The target is a helix-turn-helix protein from Pontibacter.

Target sequence: MNITLSDIGEKLIFLRTSLGLSQKNIADAMGVSQTQISKMENGKGGSIDLLLQVFEFYGSTHQVKFVFTDAFEIVMPPQDPTTTLYNNIALEKLTLLEGEISHQFSEVKKLLRLVR

Starting binder sequence: DEEVEAFLEQQEKIADNHDEQSLEGLTLGFLIALEGFMQFASEGRLKSEEQRKRMRRILKKLLERILEMQQ

Predicted structure:
Amino acid sequence: MNITLSDIGEKLIFLRTSLGLSQKNIADAMGVSQTQISKMENGKGGSIDLLLQVFEFYGSTHQVKFVFTDAFEIVMPPQDPTTTLYNNIALEKLTLLEGEISHQFSEVKKLLRLVR
Amino acid sequence: DEEVEAFLEQQEKIADNHDEQSLEGLTLGFLIALEGFMQFASEGRLKSEEQRKRMRRILKKLLERILEMQQ
Repeated sequence: MNITLSDIGEKLIFLRTSLGLSQKNIADAMGVSQTQISKMENGKGGSIDLLLQVFEFYGSTHQVKFVFTDAFEIVMPPQDPTTTLYNNIALEKLTLLEGEISHQFSEVKKLLRLVR
Repeated sequence: DEEVEAFLEQQEKIADNHDEQSLEGLTLGFLIALEGFMQFASEGRLKSEEQRKRMRRILKKLLERILEMQQ
């Protein structure tokens, strides 16, 4: 049995789609570009280091486990890990938005103080 | 966690001897290591950054060798 980057990419696509997630969901959660996720899933790019971080992400956040075989199999947990992931993504996005809003308020206040 | 540490030591031995393995043996070793990595991560048992780094290094060694042998 041979393993290629294309084979690994196919397993990542299966994993993501089985969890009902978009490439953007994963990219946002990991803080990488959607293009990097797409290239990795298509076997065309990314470092092995990034690839392994993606597997670690899936294990840690979705409690994905393999049933060991000569084939690359994925066992979905019985709980609802998708809800937990969406909540975590939402919280992270809200935190970033709060920071951006605060920064913009500060910048506008500075400009108003400069205007006579 | 003694089970995680024993697994890491076993997988390090396999990775360190990768030149002595067939492509089929390396492929099986990679799948076993990856399965354990994701299982322990899913159970929150890879709490040490050092353990996570060791595991990623093992997987990287195996996968790099597998890809080289298929050139």

All structures and outcomes described here are model predictions, not experimental results.

## Trial 1: T27K and E35G

Problem: Do T27K and E35G weaken the interaction between the starting binder and the target?

Solution: No, the predicted interaction tightens. In the binder's second helix, Lys27 keeps threonine's hydrogen bond to the backbone of target Met1 and its contact with target Ile3, but no longer packs against Met1. Gly35 gives up glutamate's contacts with target Phe66 and Phe68. The binder shifts, and its Leu67 reaches target Thr4. The new seating may explain the gain, though neither mutation can be credited alone. Both carry forward in the incumbent, the best design so far.

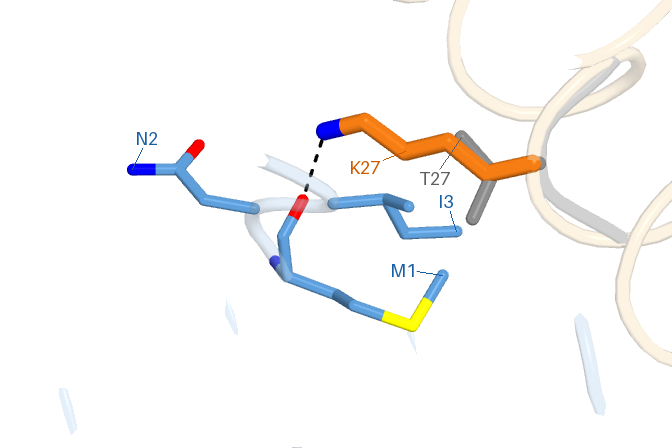
T27K beside target Met1, Asn2 and Ile3, with the old side chain gray, the new one orange and target residues blue. The close-ups each come from a single predicted structure, whose polar contacts are dashed; a bond that most other predictions lack is treated as absent in the text.

## Trial 2: I32V and F37I

Problem: How does a binder with I32V and F37I compare with the incumbent?

Solution: It probably underperforms by a wide margin. Binder Ile32 has no steady partner in the incumbent, whereas binder Phe37 lies against target Glu56. Replacing that broad ring with a shorter, branched chain is the likelier cause, but the variant cannot be placed reliably on the target, so its contacts are unknown.

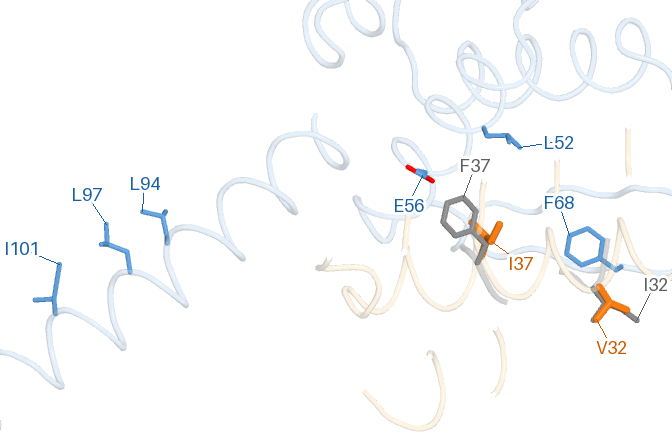
I32V and F37I, shown with target residues including Leu52, Glu56 and Phe68.

## Trial 3: E3Q and G35V

Problem: What happens to binding in the variant with E3Q and G35V?

Solution: It likely drops sharply. Neither binder Glu3, in the first helix, nor Gly35 holds a steady target contact, so lost contacts do not explain this. Position 35 has accommodated both glutamate and glycine; perhaps valine, which branches next to the backbone, fits the helix or the nearby target surface poorly.

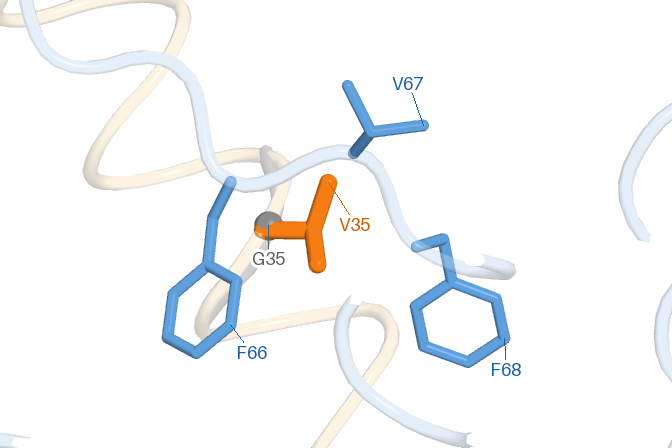
G35V with target Phe66, Val67 and Phe68.

## Trial 4: F30L and I66V

Problem: Should I expect F30L and I66V to boost binding?

Solution: No, expect a steep decline. Binder Phe30 and Ile66 converge on target Ile3 from the second and third helices. Both replacements stay hydrophobic but are smaller, and together they may leave this target loop residue too loosely enclosed.

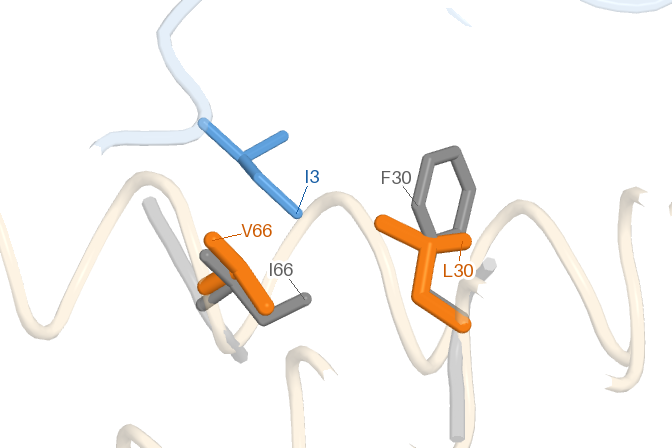
F30L and I66V around target Ile3.

## Trial 5: K27M, L28K, L31I and K60Y

Problem: Suppose K27M, L28K, L31I and K60Y were introduced. What would happen to binding?

Solution: It would probably weaken greatly. Binder Lys60 rests against target Ile48 and forms a salt bridge with target Asp49, which tyrosine cannot reproduce. Binder Leu31 nestles among target Met1, Ile3, Phe68 and Phe72, where altered branching could spoil the fit. Binder Lys27 also holds the target's N-terminus, while Leu28 only grazes the target. Several losses are plausible, and none is isolated.

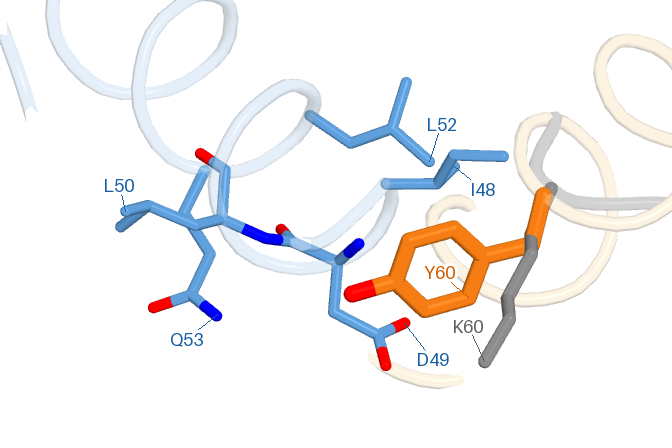
K60Y with target Ile48, Asp49, Leu52 and Gln53.

## Trial 6: M38V and L63V

Problem: Hypothetically, would M38V and L63V make this binder worse at binding or better?

Solution: Much worse, the prediction says. Binder Met38 reaches target Phe55, and binder Leu63 sits against target Ile8 and Ile48. Valine is shorter than either and less comfortable in a helix, so it probably fills these hydrophobic sites poorly.

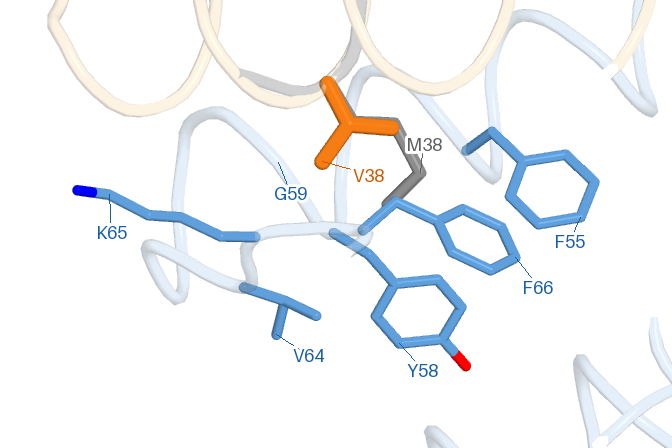
M38V with target Phe55, Tyr58, Gly59 and Phe66.

## Trial 7: E2M and S42L

Problem: Do E2M and S42L weaken the interaction with the target?

Solution: Yes, the modelled interaction weakens severely. Binder Glu2 has no lasting target contact, but binder Ser42 touches target Gln63 and shares a backbone-to-backbone hydrogen bond with target Gly59. Leucine has the same backbone groups, yet its bulk may prevent so close an approach.

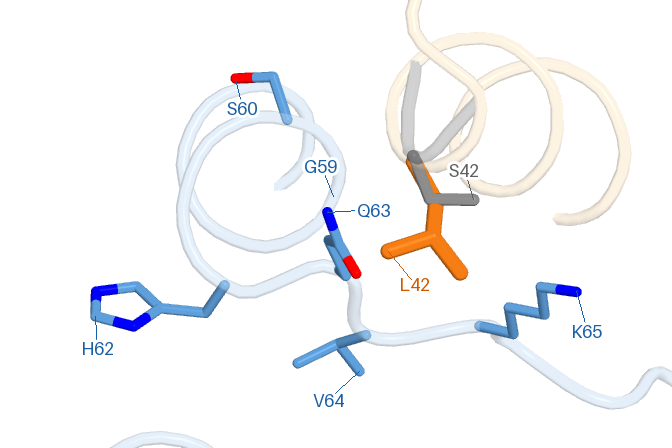
S42L with target Gly59, Ser60, His62 and Gln63.

## Trial 8: F37L and L59F

Problem: How do F37L and L59F affect this binder compared with the incumbent?

Solution: The variant probably falls far short. Binder Phe37 and Leu59 cover target Glu56 and Leu52, respectively, one helical turn apart. The swap preserves overall composition but yields no dependable bound structure, suggesting that shape at each site matters beyond total hydrophobicity.

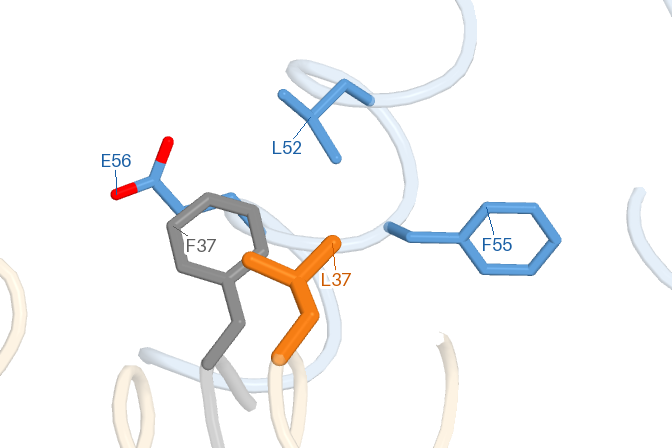
F37L with target Leu52, Phe55 and Glu56.

## Trial 9: A41G and L63N

Problem: What happens to binding with A41G and L63N?

Solution: It likely goes down a long way. Glycine removes the methyl group of binder Ala41, which faces target Gly59 and Ser60, and may loosen the helix. Binder Asn63 puts a polar amide where leucine meets target Ile8 and Ile48, whose side chains offer no hydrogen bonds. Either change could be responsible.

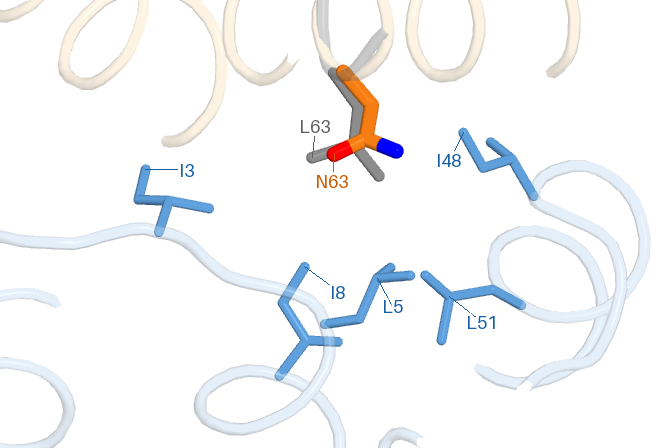
L63N with target Leu5, Ile8, Ile48 and Leu51.

## Trial 10: F30I and L63P

Problem: Should I expect F30I and L63P to strengthen binding?

Solution: No, expect a large loss. Proline lacks the backbone hydrogen that a helix needs, so it may distort the binder's third helix just where Leu63 meets target Ile8 and Ile48. F30I also removes the ring that covers target Ile3.

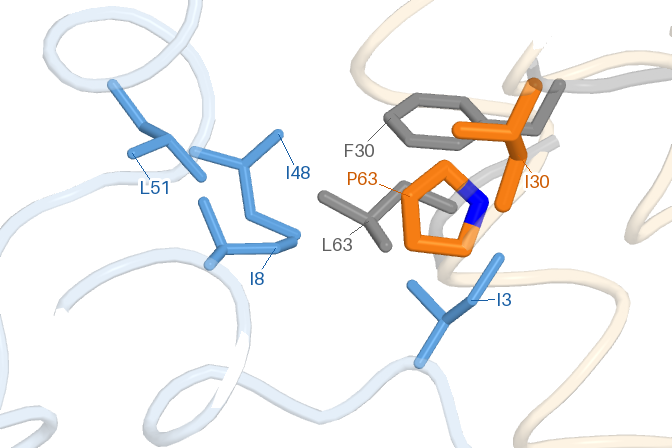
L63P and F30I with target Ile3, Ile8, Ile48 and Leu51.

## Trial 11: I32R and L63D

Problem: Suppose the binder carried I32R and L63D. How would binding respond?

Solution: It would probably become far weaker. Binder Ile32 makes no regular target contact, so suspicion falls on Asp63, whose charge would be costly to bury against target Ile8 and Ile48. All four variants replacing binder Leu63 fare badly in prediction, although each carries a second mutation.

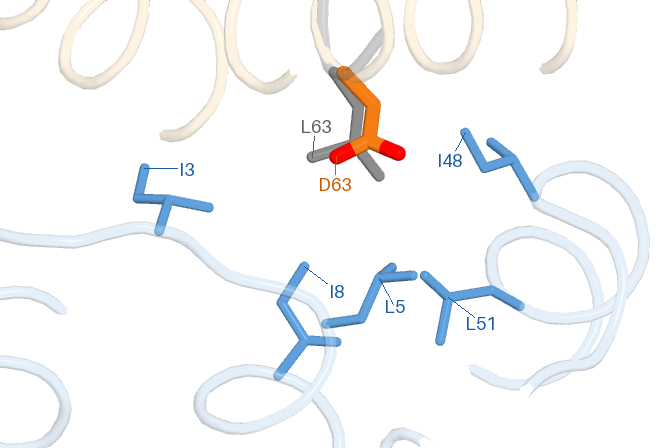
L63D with target Leu5, Ile8, Ile48 and Leu51.

## Trial 12: L28Q and A41L

Problem: Hypothetically, would L28Q and A41L make binding worse or better?

Solution: Better, as modelled. Binder Leu41 keeps alanine's contacts with target Gly59 and Ser60 and extends to target Glu56. Binder Gln28 surrenders only faint contacts with target Phe72 and Ala90.

The binder also resettles: its Met38 meets target Val64 and its Arg52 gains a salt bridge to target Glu92, while its Leu67 leaves target Thr4 and its Glu49 approaches the like-charged target Glu56. Fuller coverage of the target helix and the added salt bridge may outweigh those costs. Both mutations join the incumbent, their separate contributions unknown.

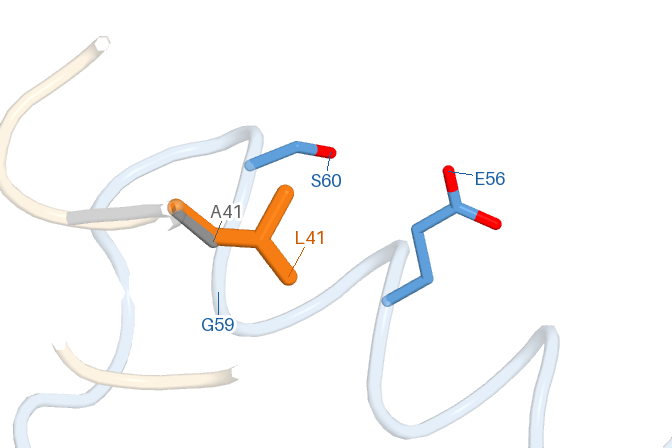
A41L with target Glu56, Gly59 and Ser60.

## Trial 13: R56I and K60I

Problem: Do R56I and K60I weaken the interaction with the target?

Solution: Yes, a major weakening is predicted. From the binder's third helix, Arg56 pairs with target Glu56 and Lys60 with target Asp49, while they also lean on target Leu52 and Ile48. Isoleucine can form neither salt bridge, probably leaving this acidic stretch short of partners.

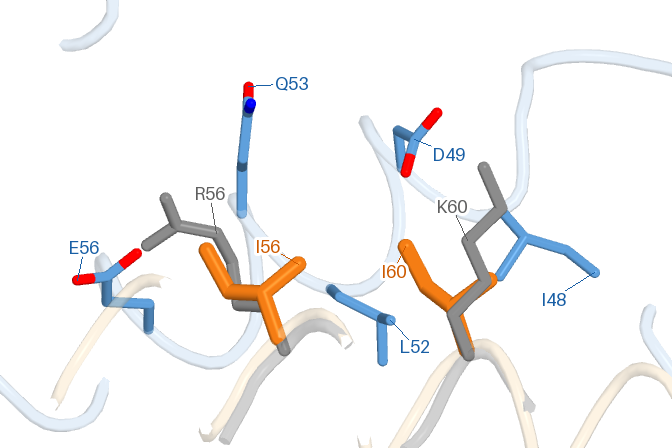
R56I and K60I with target Ile48, Asp49, Leu52 and Glu56.

## Trial 14: K27S and G35E

Problem: How does a binder with K27S and G35E measure up to the incumbent?

Solution: It probably matches it. Binder Ser27 touches target Ile3, as lysine does, and restores a hydrogen bond to the backbone of target Met1. Binder Glu35 settles against target Phe66, which glycine only brushes. Changes elsewhere may cancel out: binder Met55 gains contact with target Glu56, for instance, as binder Phe37 loses it. Neither mutation is kept.

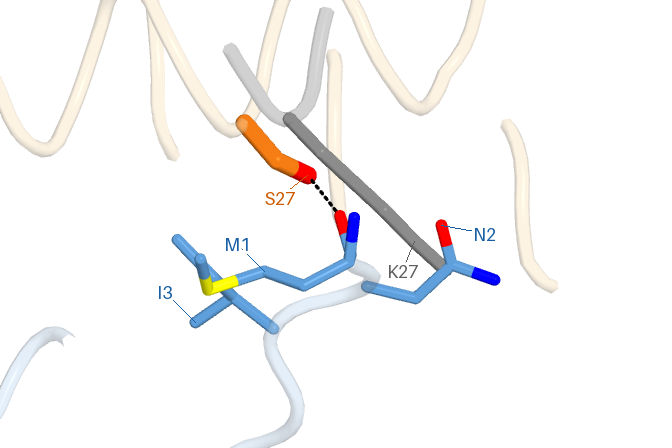
K27S with target Met1, Asn2 and Ile3.

## Trial 15: R52Y and R56L

Problem: What happens to binding in the variant with R52Y and R56L?

Solution: It likely plummets. Binder Arg52 forms salt bridges with target Glu56 and Glu92, and binder Arg56 also pairs with target Glu56. Tyrosine and leucine offer packing surface but no charge, which again suggests that this face needs positive partners.

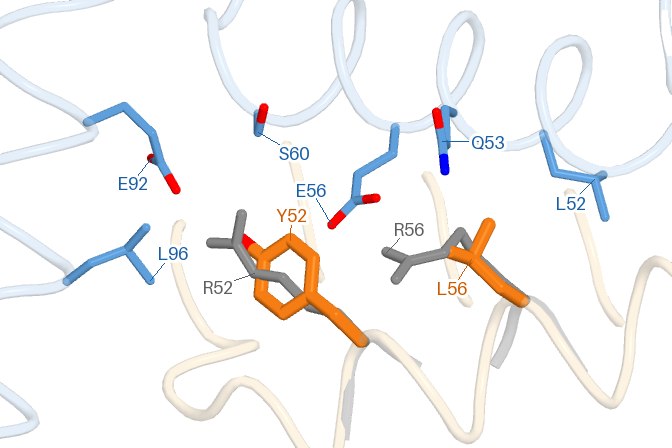
R52Y and R56L with target Leu52, Glu56, Glu92 and Leu96.

## Trial 16: F37N and R52F

Problem: Should I expect a boost from F37N and R52F?

Solution: No, expect much weaker binding. Binder Phe37 and Arg52 both lie against target Glu56. Asparagine offers far less surface than the ring, and phenylalanine cannot replace arginine's salt bridges, so that glutamate may lose two kinds of support at once.

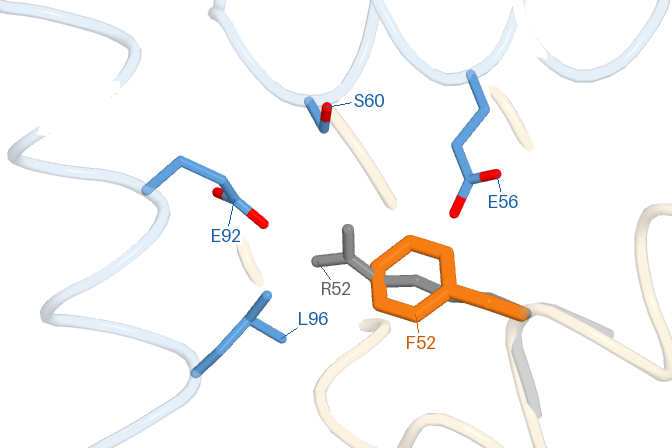
R52F with target Glu56, Ser60, Glu92 and Leu96.

## Trial 17: F30V, F37W, G44A and R56Y

Problem: Suppose F30V, F37W, G44A and R56Y were made together. What would binding do?

Solution: It would probably weaken drastically. On the binder, Val30 offers target Ile3 less cover, Trp37 needs more room beside target Glu56, and Tyr56 forfeits a salt bridge to that glutamate. Binder Gly44 has no steady target contact, though its loop may depend on glycine's flexibility. These effects cannot be separated.

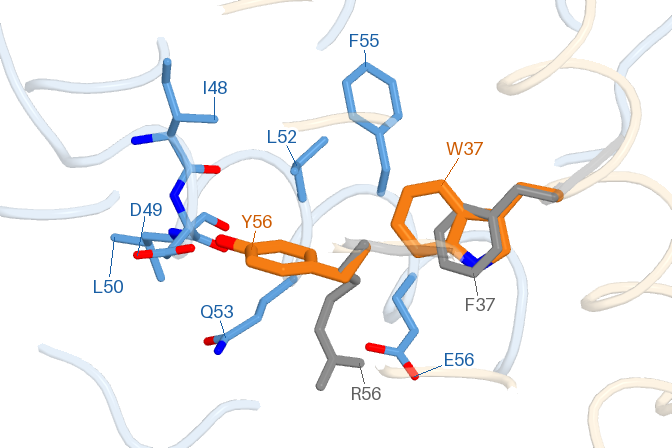
R56Y and F37W with target Leu52, Gln53, Phe55 and Glu56.

## Trial 18: S42L and R56N

Problem: Hypothetically, would S42L and R56N make this a worse binder or a better one?

Solution: Far worse, by prediction. Short, neutral asparagine cannot keep binder Arg56's salt bridge with target Glu56 and may not reach target Leu52. Binder Ser42 now only skims target Gly59, His62, Val64 and Lys65, but leucine could still crowd them, consistent with trial 7.

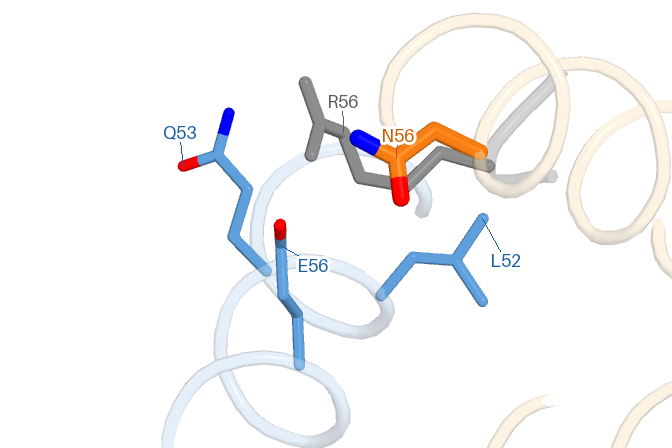
R56N with target Leu52, Gln53 and Glu56.

## Trial 19: G29A, I32T, A33G and Q39N

Problem: Do G29A, I32T, A33G and Q39N weaken the interaction with the target?

Solution: No, the computed interaction tightens. All four lie in the binder's second helix, where positions 29, 32 and 33 have no steady target contact before or after. Binder Gln39 has none either, but the shorter Asn39 rests against target Phe66 and hydrogen-bonds to its backbone. Meanwhile, binder Leu34 loses target Phe66 and binder Met38 loses target Val64. The new bond to a target strand plausibly helps, though the other mutations may contribute by adjusting the helix. All four are kept.

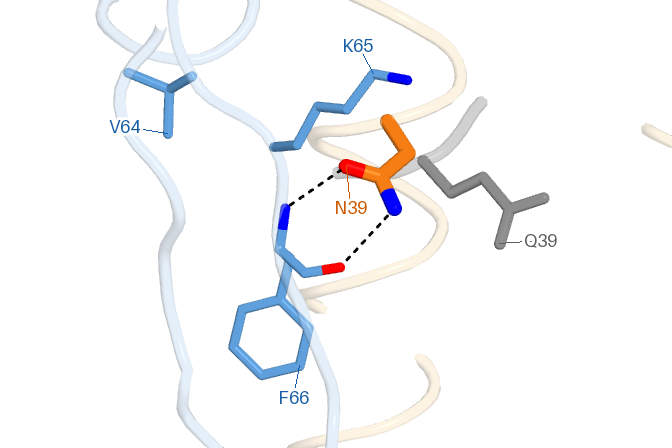
Q39N with target Val64, Lys65 and Phe66.

## The best design and what the target favors

The best design carries T27K, L28Q, G29A, I32T, A33G, E35G, Q39N and A41L. It is predicted to bind far better than the starting binder, with a confidently modelled interface.

Final binder sequence: DEEVEAFLEQQEKIADNHDEQSLEGLKQAFLTGLGGFMNFLSEGRLKSEEQRKRMRRILKKLLERILEMQQ

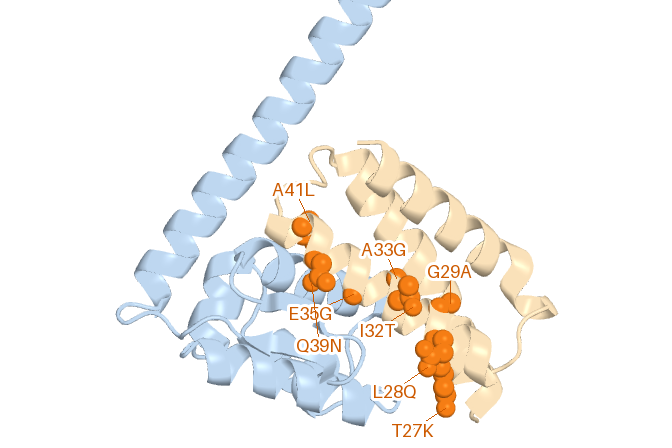
The final complex, with the target pale blue, the binder pale orange and side chains that differ from the start as orange spheres.

The predictions favor large hydrophobic side chains on the binder's second and third helices. Binder Phe30, Leu31 and Ile66 surround target Ile3, binder Leu34 and Met38 cover target Phe55, binder Leu59 meets target Leu52, and binder Leu63 sits against target Ile8 and Ile48. Alongside, they favor long, positive side chains: binder Arg52, Arg56 and Lys60 pair with target Glu92, Glu56 and Asp49, respectively.

Toward the end of the second helix, the favored arrangement has binder Phe37 and Leu41 against target Glu56, binder Asn39 bonded to the backbone of target Phe66, and a small binder Ser42 close to target Gly59 and His62. Binder position 27 appears more tolerant, accepting threonine, lysine or serine, and position 35 accepts glycine or glutamate.

The predictions argue against neutralizing the binder's three positive residues, shrinking Phe30 or Met38, replacing Phe37, or placing valine at 35 or leucine at 42. They also disfavor a shorter, polar, charged or helix-breaking residue at 63. Because every trial combines mutations, each single-position preference is an inference, best supported where different variants agree, as at binder positions 30, 37, 56 and 63.